# Mutational analysis of a nanobody designed against a bacterial transcriptional regulator

The target was the bacterial anaerobic benzoate catabolism transcriptional regulator.

Target sequence: MAAKEILSKVGKRVRDLREAKGWSQEELGFQSGLHRNYIGGIERGERNLALLNLEKLAKALGVHARDLLP

Starting nanobody (VHH), numbered sequentially along the chain: EVQLVESGGGLVKPGGSLRLSCAASGFTLSDNSNFWFRQAPGKEREFVSAIFKDNFLLYADSVKGRFTISRDNAKNSLYLQMNSLRAEDTAVYYCVTQMKVGGRNRNYWGQGTLVTVSS

Predicted complex (target, then binder):
Amino acid sequence: MAAKEILSKVGKRVRDLREAKGWSQEELGFQSGLHRNYIGGIERGERNLALLNLEKLAKALGVHARDLLP
Amino acid sequence: EVQLVESGGGLVKPGGSLRLSCAASGFTLSDNSNFWFRQAPGKEREFVSAIFKDNFLLYADSVKGRFTISRDNAKNSLYLQMNSLRAEDTAVYYCVTQMKVGGRNRNYWGQGTLVTVSS
Repeated sequence: MAAKEILSKVGKRVRDLREAKGWSQEELGFQSGLHRNYIGGIERGERNLALLNLEKLAKALGVHARDLLP
Repeated sequence: EVQLVESGGGLVKPGGSLRLSCAASGFTLSDNSNFWFRQAPGKEREFVSAIFKDNFLLYADSVKGRFTISRDNAKNSLYLQMNSLRAEDTAVYYCVTQMKVGGRNRNYWGQGTLVTVSS
């Protein structure tokens, strides 16, 4: 499985859900404890997302981490 | 004109079921990501479920296993089957479509349908 495709799919799901909530990347950063720039890179599929950070994002977004994965 | 019209809300006892519908017009649901959100009195809007453009399904932890989102492309309609309802599911439920307008994402909201779960 192509690593780029996994990161791109997860990133787009994070972005789409954040935007549906009406949150900025800064607000998701506040809610998840992650830096805004890191969130931007994740949403664009440009960063290798560490498992612990996926958990922080999932918790902030109100979903289970495994449900963000393809 | 983009329109989303929810229906199917009502009063139900705990443990009961309801099926919400959302009829879309002026655009194609399957070309966009579609969401259910809800808002209880005095609380912020809360994510419930999604079907993304790539047909990926996502549920809030609080409803997973009890609610099922679906879409009928021929009817251009979005549904939420709600089973094992609890008092804390009481809220106005909104159908939401996210589409790109002028290069940016924009959310379109229906008027909402009230679900009351009460003995």

All structures and effects on binding were predicted by a model, and none was measured experimentally.

## 1. N105W

The first candidate carried N105W in CDR3, and its predicted binding was greatly reduced relative to the starting design, which remained the parent. N105 had hydrogen-bonded to target E19 and rested against it. With tryptophan, the complex could not be modelled reliably, so a poor fit of the bulky indole was only a possible explanation.

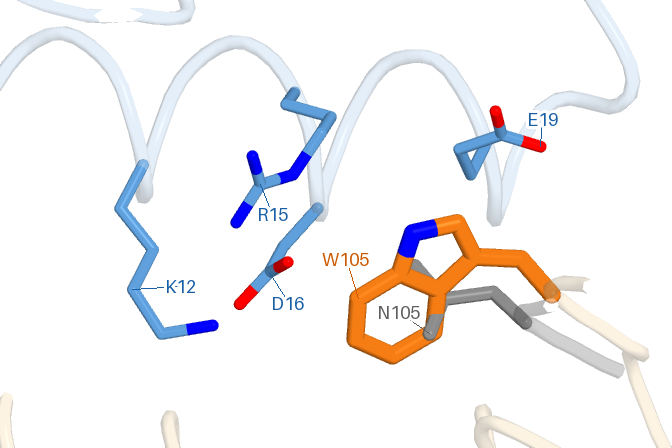
Close-up of N105W, with the old side chain in gray, the new one in orange and target K12, R15, D16 and E19 in blue. These views use one predicted model apiece and draw its polar contacts as dashes; some don't hold up in repeat predictions, and the text doesn't count them.

## 2. D54Y and N107V

Combining D54Y in CDR2 with N107V in CDR3 gave a candidate far inferior by the score. In the parent, D54 formed a salt bridge with target R13, and N107 hydrogen-bonded to the backbone of target E19. Tyrosine lacks the charge and valine the amide for these interactions, but no dependable pose emerged, and neither mutation could be blamed individually.

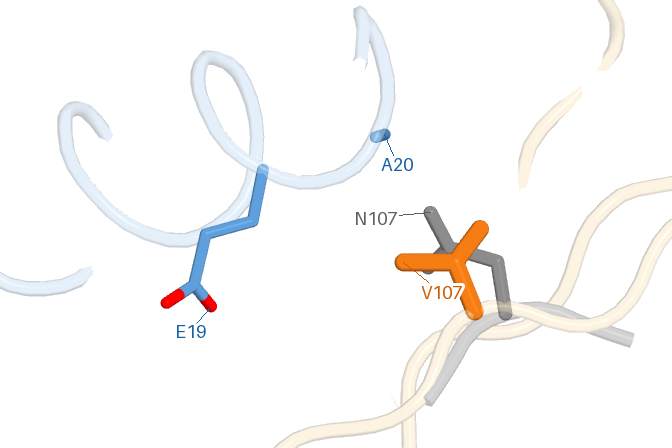
The N107V mutation beside target E19 and A20.

## 3. F52W

With F52W in CDR2, computed binding went up. The phenylalanine had lain against target D16. Tryptophan kept that contact, extended to target R13 and added a hydrogen bond to D16. Indole offers both a broader face and an NH donor, which probably suited a helix presenting the long arginine side chain near a carboxylate. This candidate became the parent.

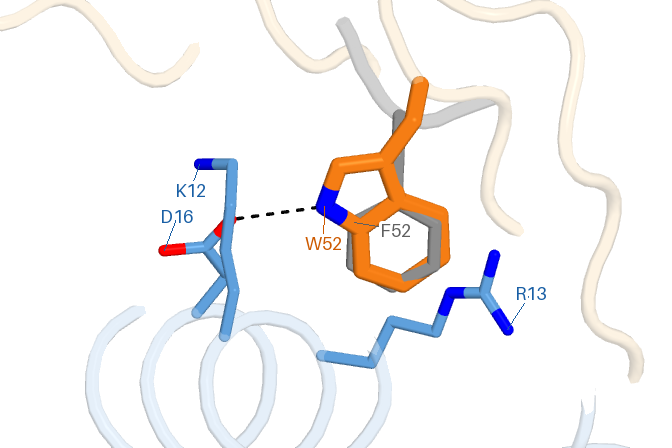
F52W shown with target K12, R13 and D16.

## 4. W52Y and N107W

The candidate bearing W52Y in CDR2 and N107W in CDR3 came out far behind in the prediction. It replaced both the indole that engaged target R13 and D16 and the small amide that bonded to the backbone of target E19. Its placement on the target was too uncertain to show which change mattered more, and the parent was kept.

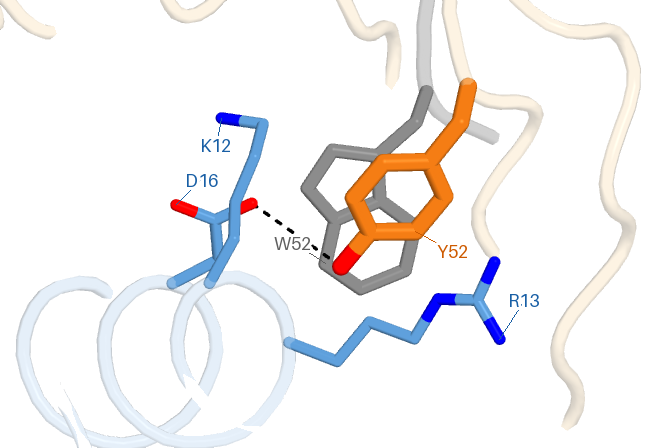
W52Y near target K12, R13 and D16.

## 5. N105Y

Introducing N105Y into CDR3 reduced predicted binding, and the candidate was set aside. In this parent, N105 hydrogen-bonded to target D16 and E19. Tyrosine bonded to target R15 instead and leaned against R15 and E19. In this setting, the new contact with arginine apparently did not make up for the lost bonds to the acidic residues.

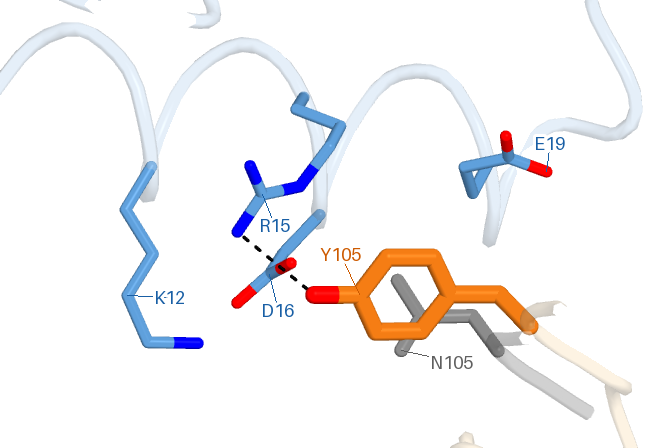
N105Y alongside target K12, R15, D16 and E19.

## 6. F56W and N107H

When F56W in CDR2 was paired with N107H in CDR3, computed binding went down sharply, and neither was retained. F56 had rested against target R13 and L68, while N107 bonded to the main chain of target E19. Both replacements were larger and might have crowded the interface, but the model gave no trustworthy arrangement in which to check this.

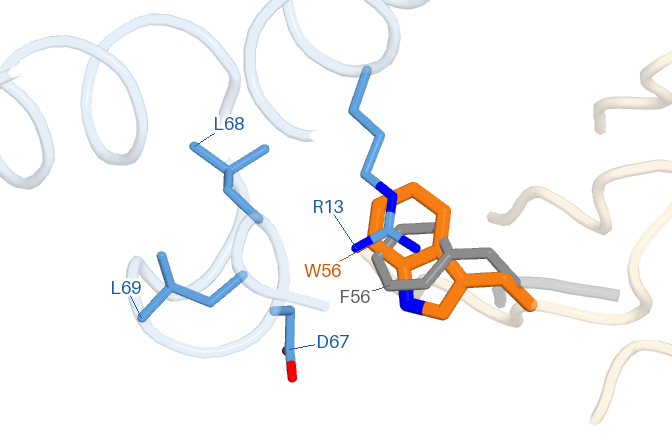
F56W with target R13, D67, L68 and L69.

## 7. N107S

The single CDR3 mutation N107S was inferior to the parent by the score. Asparagine had reached the backbone of target E19 with a hydrogen bond, whereas serine only grazed target E19 and A20. Serine was probably too short to keep the bond and too small to offer useful packing in exchange, so N107 stayed.

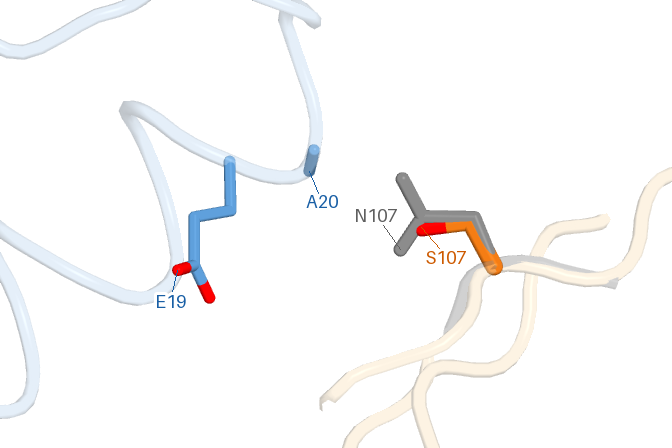
N107S next to target E19 and A20.

## 8. F35M and F56A

For F35M in CDR1 together with F56A in CDR2, predicted binding was greatly reduced. The parent's F35 covered target L17 and A20, and its F56 met target R13 and L68. Removing both rings plausibly cost nonpolar packing, although the candidate had no reliable pose and the effects could not be separated. Both phenylalanines were kept.

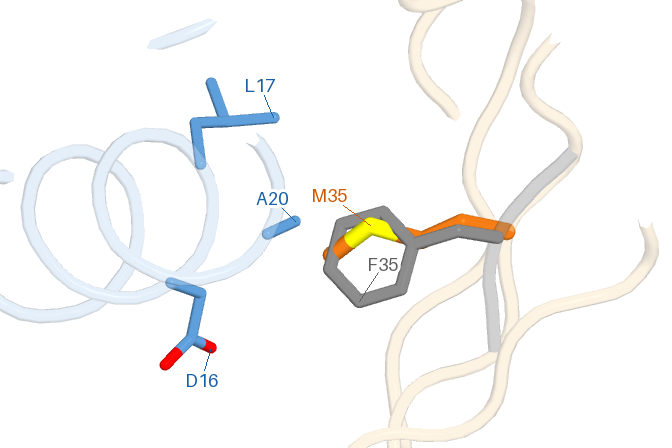
F35M shown with target D16, L17 and A20.

## 9. N105G

The CDR3 mutation N105G left predicted binding essentially unchanged. The asparagine's hydrogen bonds to target D16 and E19 disappeared, but glycine bonded to E19 through its backbone, and binder K100 gained salt bridges with D16 and E19. The loop thus seemed to compensate by engaging the same acidic patch in another way. The parent was not replaced.

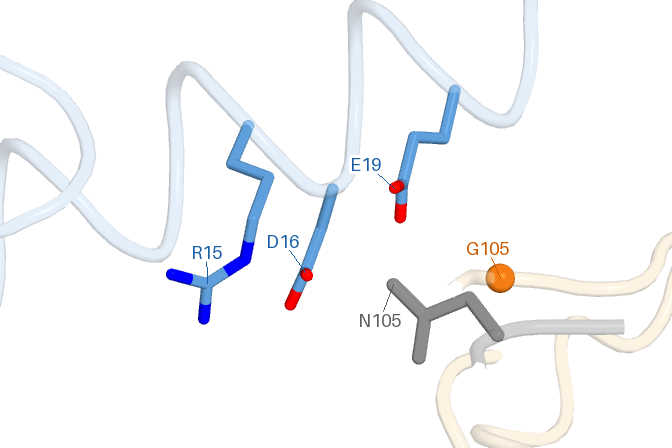
N105G near target R15, D16 and E19.

## 10. W52Q

With W52Q in CDR2, the candidate came out far behind its parent in the prediction and was dropped. W52 had lain across target R13 and D16 and hydrogen-bonded to the latter. Glutamine can also donate a hydrogen bond, so the result suggested that the broad aromatic surface mattered, although no convincing complex was available to confirm this.

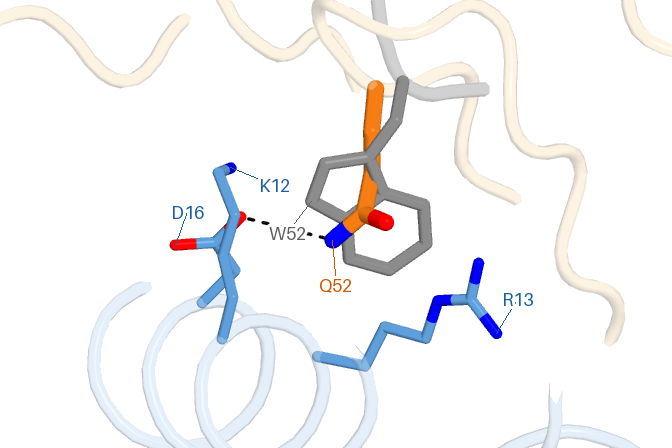
W52Q beside target K12, R13 and D16.

## 11. S33N

The CDR1 mutation S33N proved superior by the score. Serine had made only marginal contact with target D16, whereas asparagine formed a hydrogen bond to it. The longer side chain probably brought a donor within reach of a residue already engaged by binder W52, Q98 and N105. Although binder F56 lost its contact with target L68, S33N joined F52W in the new parent.

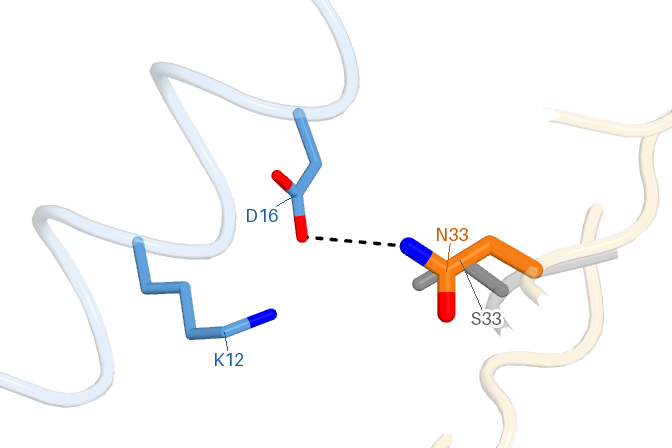
S33N with target K12 and D16.

## 12. Y59D and N105Y

Together, Y59D in CDR2 and N105Y in CDR3 improved predicted binding, and both were carried forward. Binder position 59 only brushed target V63 before and after. At position 105, tyrosine gave up the hydrogen bond to target E19, kept one to target D16 and spread across target R15, D16 and E19.

N105Y alone had been unfavorable in candidate 5, where the tyrosine did not bond to D16. The presence of N33 or D59 may have let the ring settle differently, but neither new mutation was tested alone on this parent, and the contacts did not explain any contribution from D59.

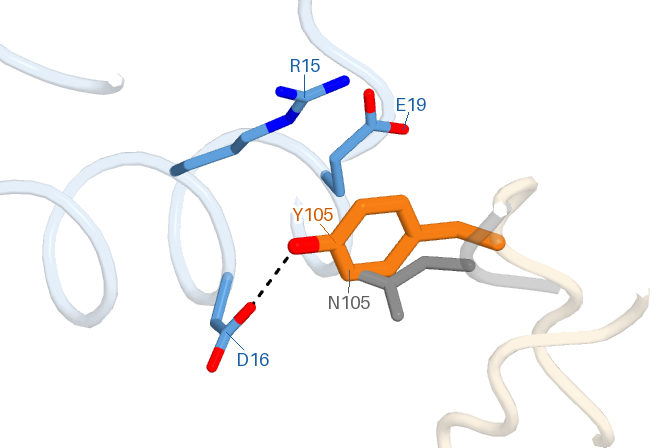
N105Y shown with target R15, D16 and E19.

## 13. Q98K

After the CDR3 mutation Q98K, computed binding went down steeply, and the parent stood. Q98 had rested on target D16 and hydrogen-bonded to its backbone. Lysine might seem a natural partner for this acidic region, yet the nanobody could no longer be placed with confidence. The geometry of the glutamine amide may have mattered more than complementary charge.

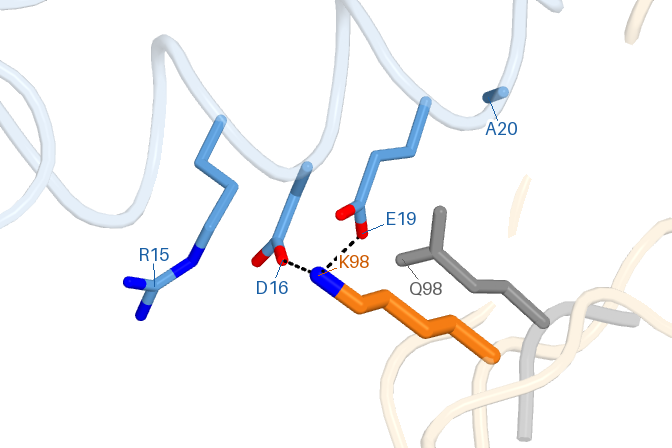
Q98K near target R15, D16, E19 and A20.

## 14. Q98R

Q98R, at the same CDR3 position, was far inferior by the score and was not adopted. Arginine formed salt bridges with target D16 and E19, but lost the backbone hydrogen bond and brought its positive charge close to target R15. Binder Y105 also lost its packing against R15 and D16 and its bond to D16. The salt bridges apparently could not offset these disturbances.

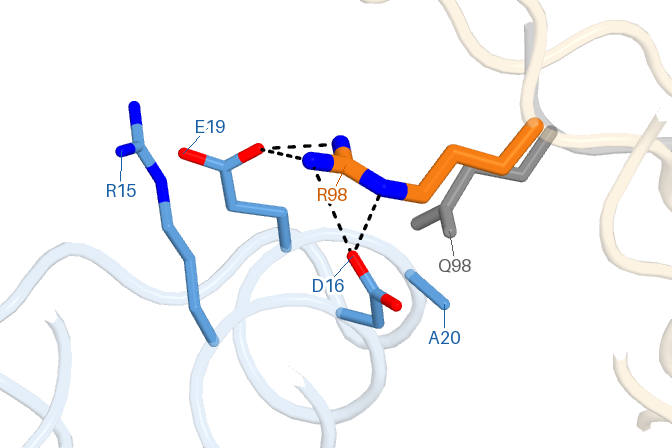
Q98R alongside target R15, D16, E19 and A20.

## 15. W52F

The CDR2 reversion W52F reduced predicted binding. Phenylalanine still touched target D16, but the hydrogen bond to it and the packing against target R13 were gone. This mirrored candidate 3 and suggested that the size and donor group of the indole remained useful after the intervening mutations. W52 was retained.

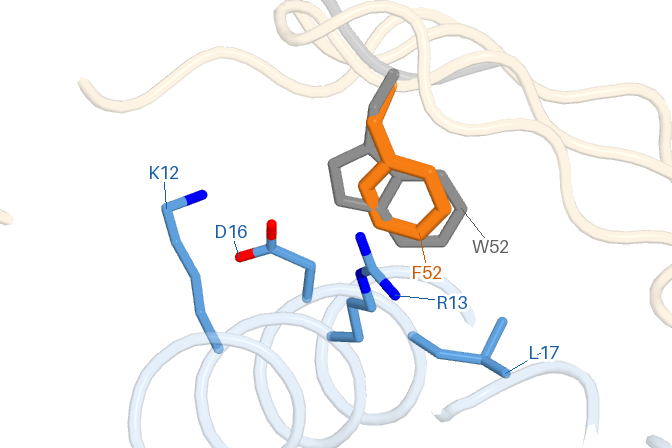
W52F with target K12, R13, D16 and L17.

## 16. F35P and N107G

A candidate with F35P in CDR1 and N107G in CDR3 came out far behind in the prediction and was discarded. It lacked the ring that had covered target A20 and the amide that had bonded to the backbone of target E19. Proline restricts a backbone and glycine loosens it, so the nanobody's own shape may also have suffered, but without a credible pose the cause remained open.

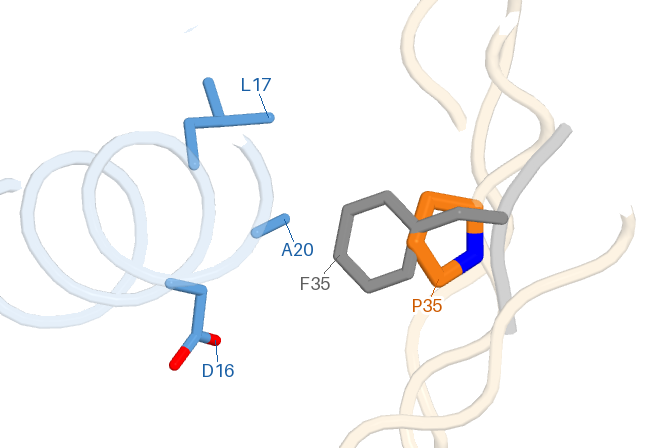
F35P beside target D16, L17 and A20.

## 17. F56I and Y105S

With F56I in CDR2 and Y105S in CDR3, computed binding went far down, and the parent was kept. Isoleucine scarcely reached target R13, on which F56 had rested. Serine retained contact with target E19 but lost the tyrosine's interactions with target R15 and D16. Elsewhere, binder W52 gained contact with target L17, and binder K100 formed a salt bridge with E19 while approaching the like-charged R15. Lost aromatic surface was a likely cause, though it could not be assigned to either site.

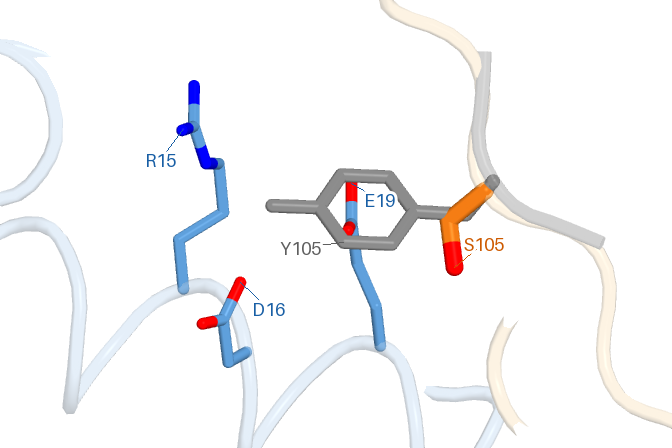
Y105S near target R15, D16 and E19.

## 18. Q98M

The CDR3 mutation Q98M greatly reduced predicted binding and was rejected. Methionine lay against target D16, E19 and A20 but could not reproduce the glutamine's bond to the D16 backbone. Binder Y105 also left D16 and hydrogen-bonded to target R15. Because neutral and positive replacements had all fared poorly, charge repulsion alone seemed insufficient to explain the preference for glutamine, whose particular shape and amide probably suited this site.

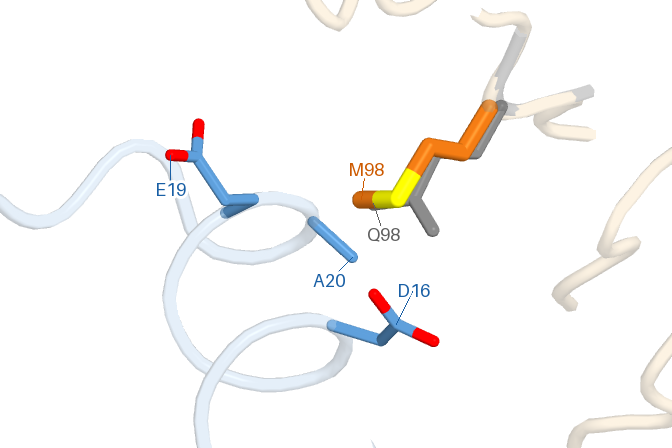
Q98M shown with target D16, E19 and A20.

## 19. N107V

With N107V alone in CDR3, the candidate was about level with the parent by the score, and N107 was kept. Valine exchanged the hydrogen bond to the backbone of target E19 for packing against target A20. Binder R45 gained a backbone hydrogen bond with target K21, and binder W52 and L58 reached target L17. Meanwhile, binder Q98 and Y105 lost their hydrogen bonds to target D16, and Y105 no longer rested on it. The gains and losses appeared to cancel, suggesting that those bonds could be traded for other contacts.

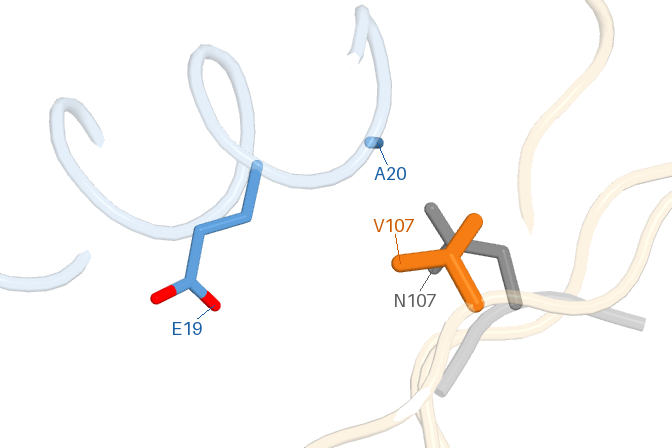
N107V next to target E19 and A20.

## The final design and the preferences of the target

The best design overall was candidate 12, which carried S33N, F52W, Y59D and N105Y. It was far superior to the starting design by the score, and its interface was predicted with confidence.

Final sequence: EVQLVESGGGLVKPGGSLRLSCAASGFTLSDNNNFWFRQAPGKEREFVSAIWKDNFLLDADSVKGRFTISRDNAKNSLYLQMNSLRAEDTAVYYCVTQMKVGGRYRNYWGQGTLVTVSS

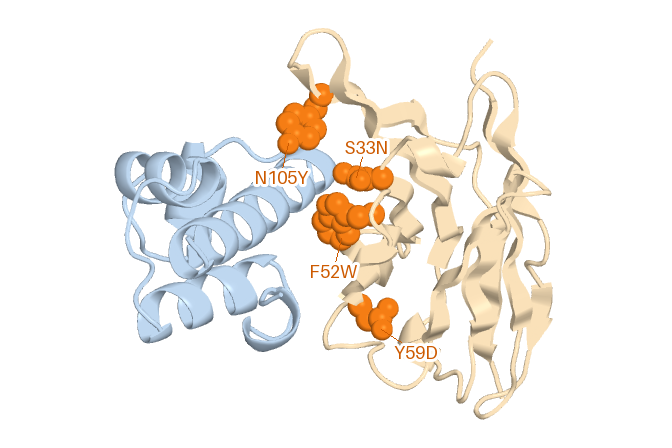
The whole final complex, with the target in pale blue, the binder in pale orange and the side chains that differ from the start as orange spheres.

The predictions favored a binder that surrounded target D16 with neutral hydrogen-bonding groups and covered the adjoining helix with aromatic rings. The clearest preferences were for asparagine at binder position 33, tryptophan at 52 and glutamine at 98. Tyrosine at 105 was favored only in the company of N33 and D59, where it bonded to D16. Position 107 accepted either asparagine bonded to the target backbone or valine against target A20, whereas serine fell short.

The remaining interface rested on nonpolar side chains: binder F35 and F37 around target A20, F47 and L58 around target V63, and F56 against target R13. Binder D61 added hydrogen bonds to target G62 and H64, and binder K64 a salt bridge with target D67. These positions were either never mutated or changed only in pairs, so their individual requirements were less certain.

The predictions argued against smaller residues at binder position 52, tryptophan at 105, and lysine, arginine or methionine at 98. Every paired change that removed F35 or F56 was also strongly disfavored. In particular, the acidic target residues D16 and E19 did not reward positive charge at position 98, where a well-placed neutral amide was preferred even to new salt bridges.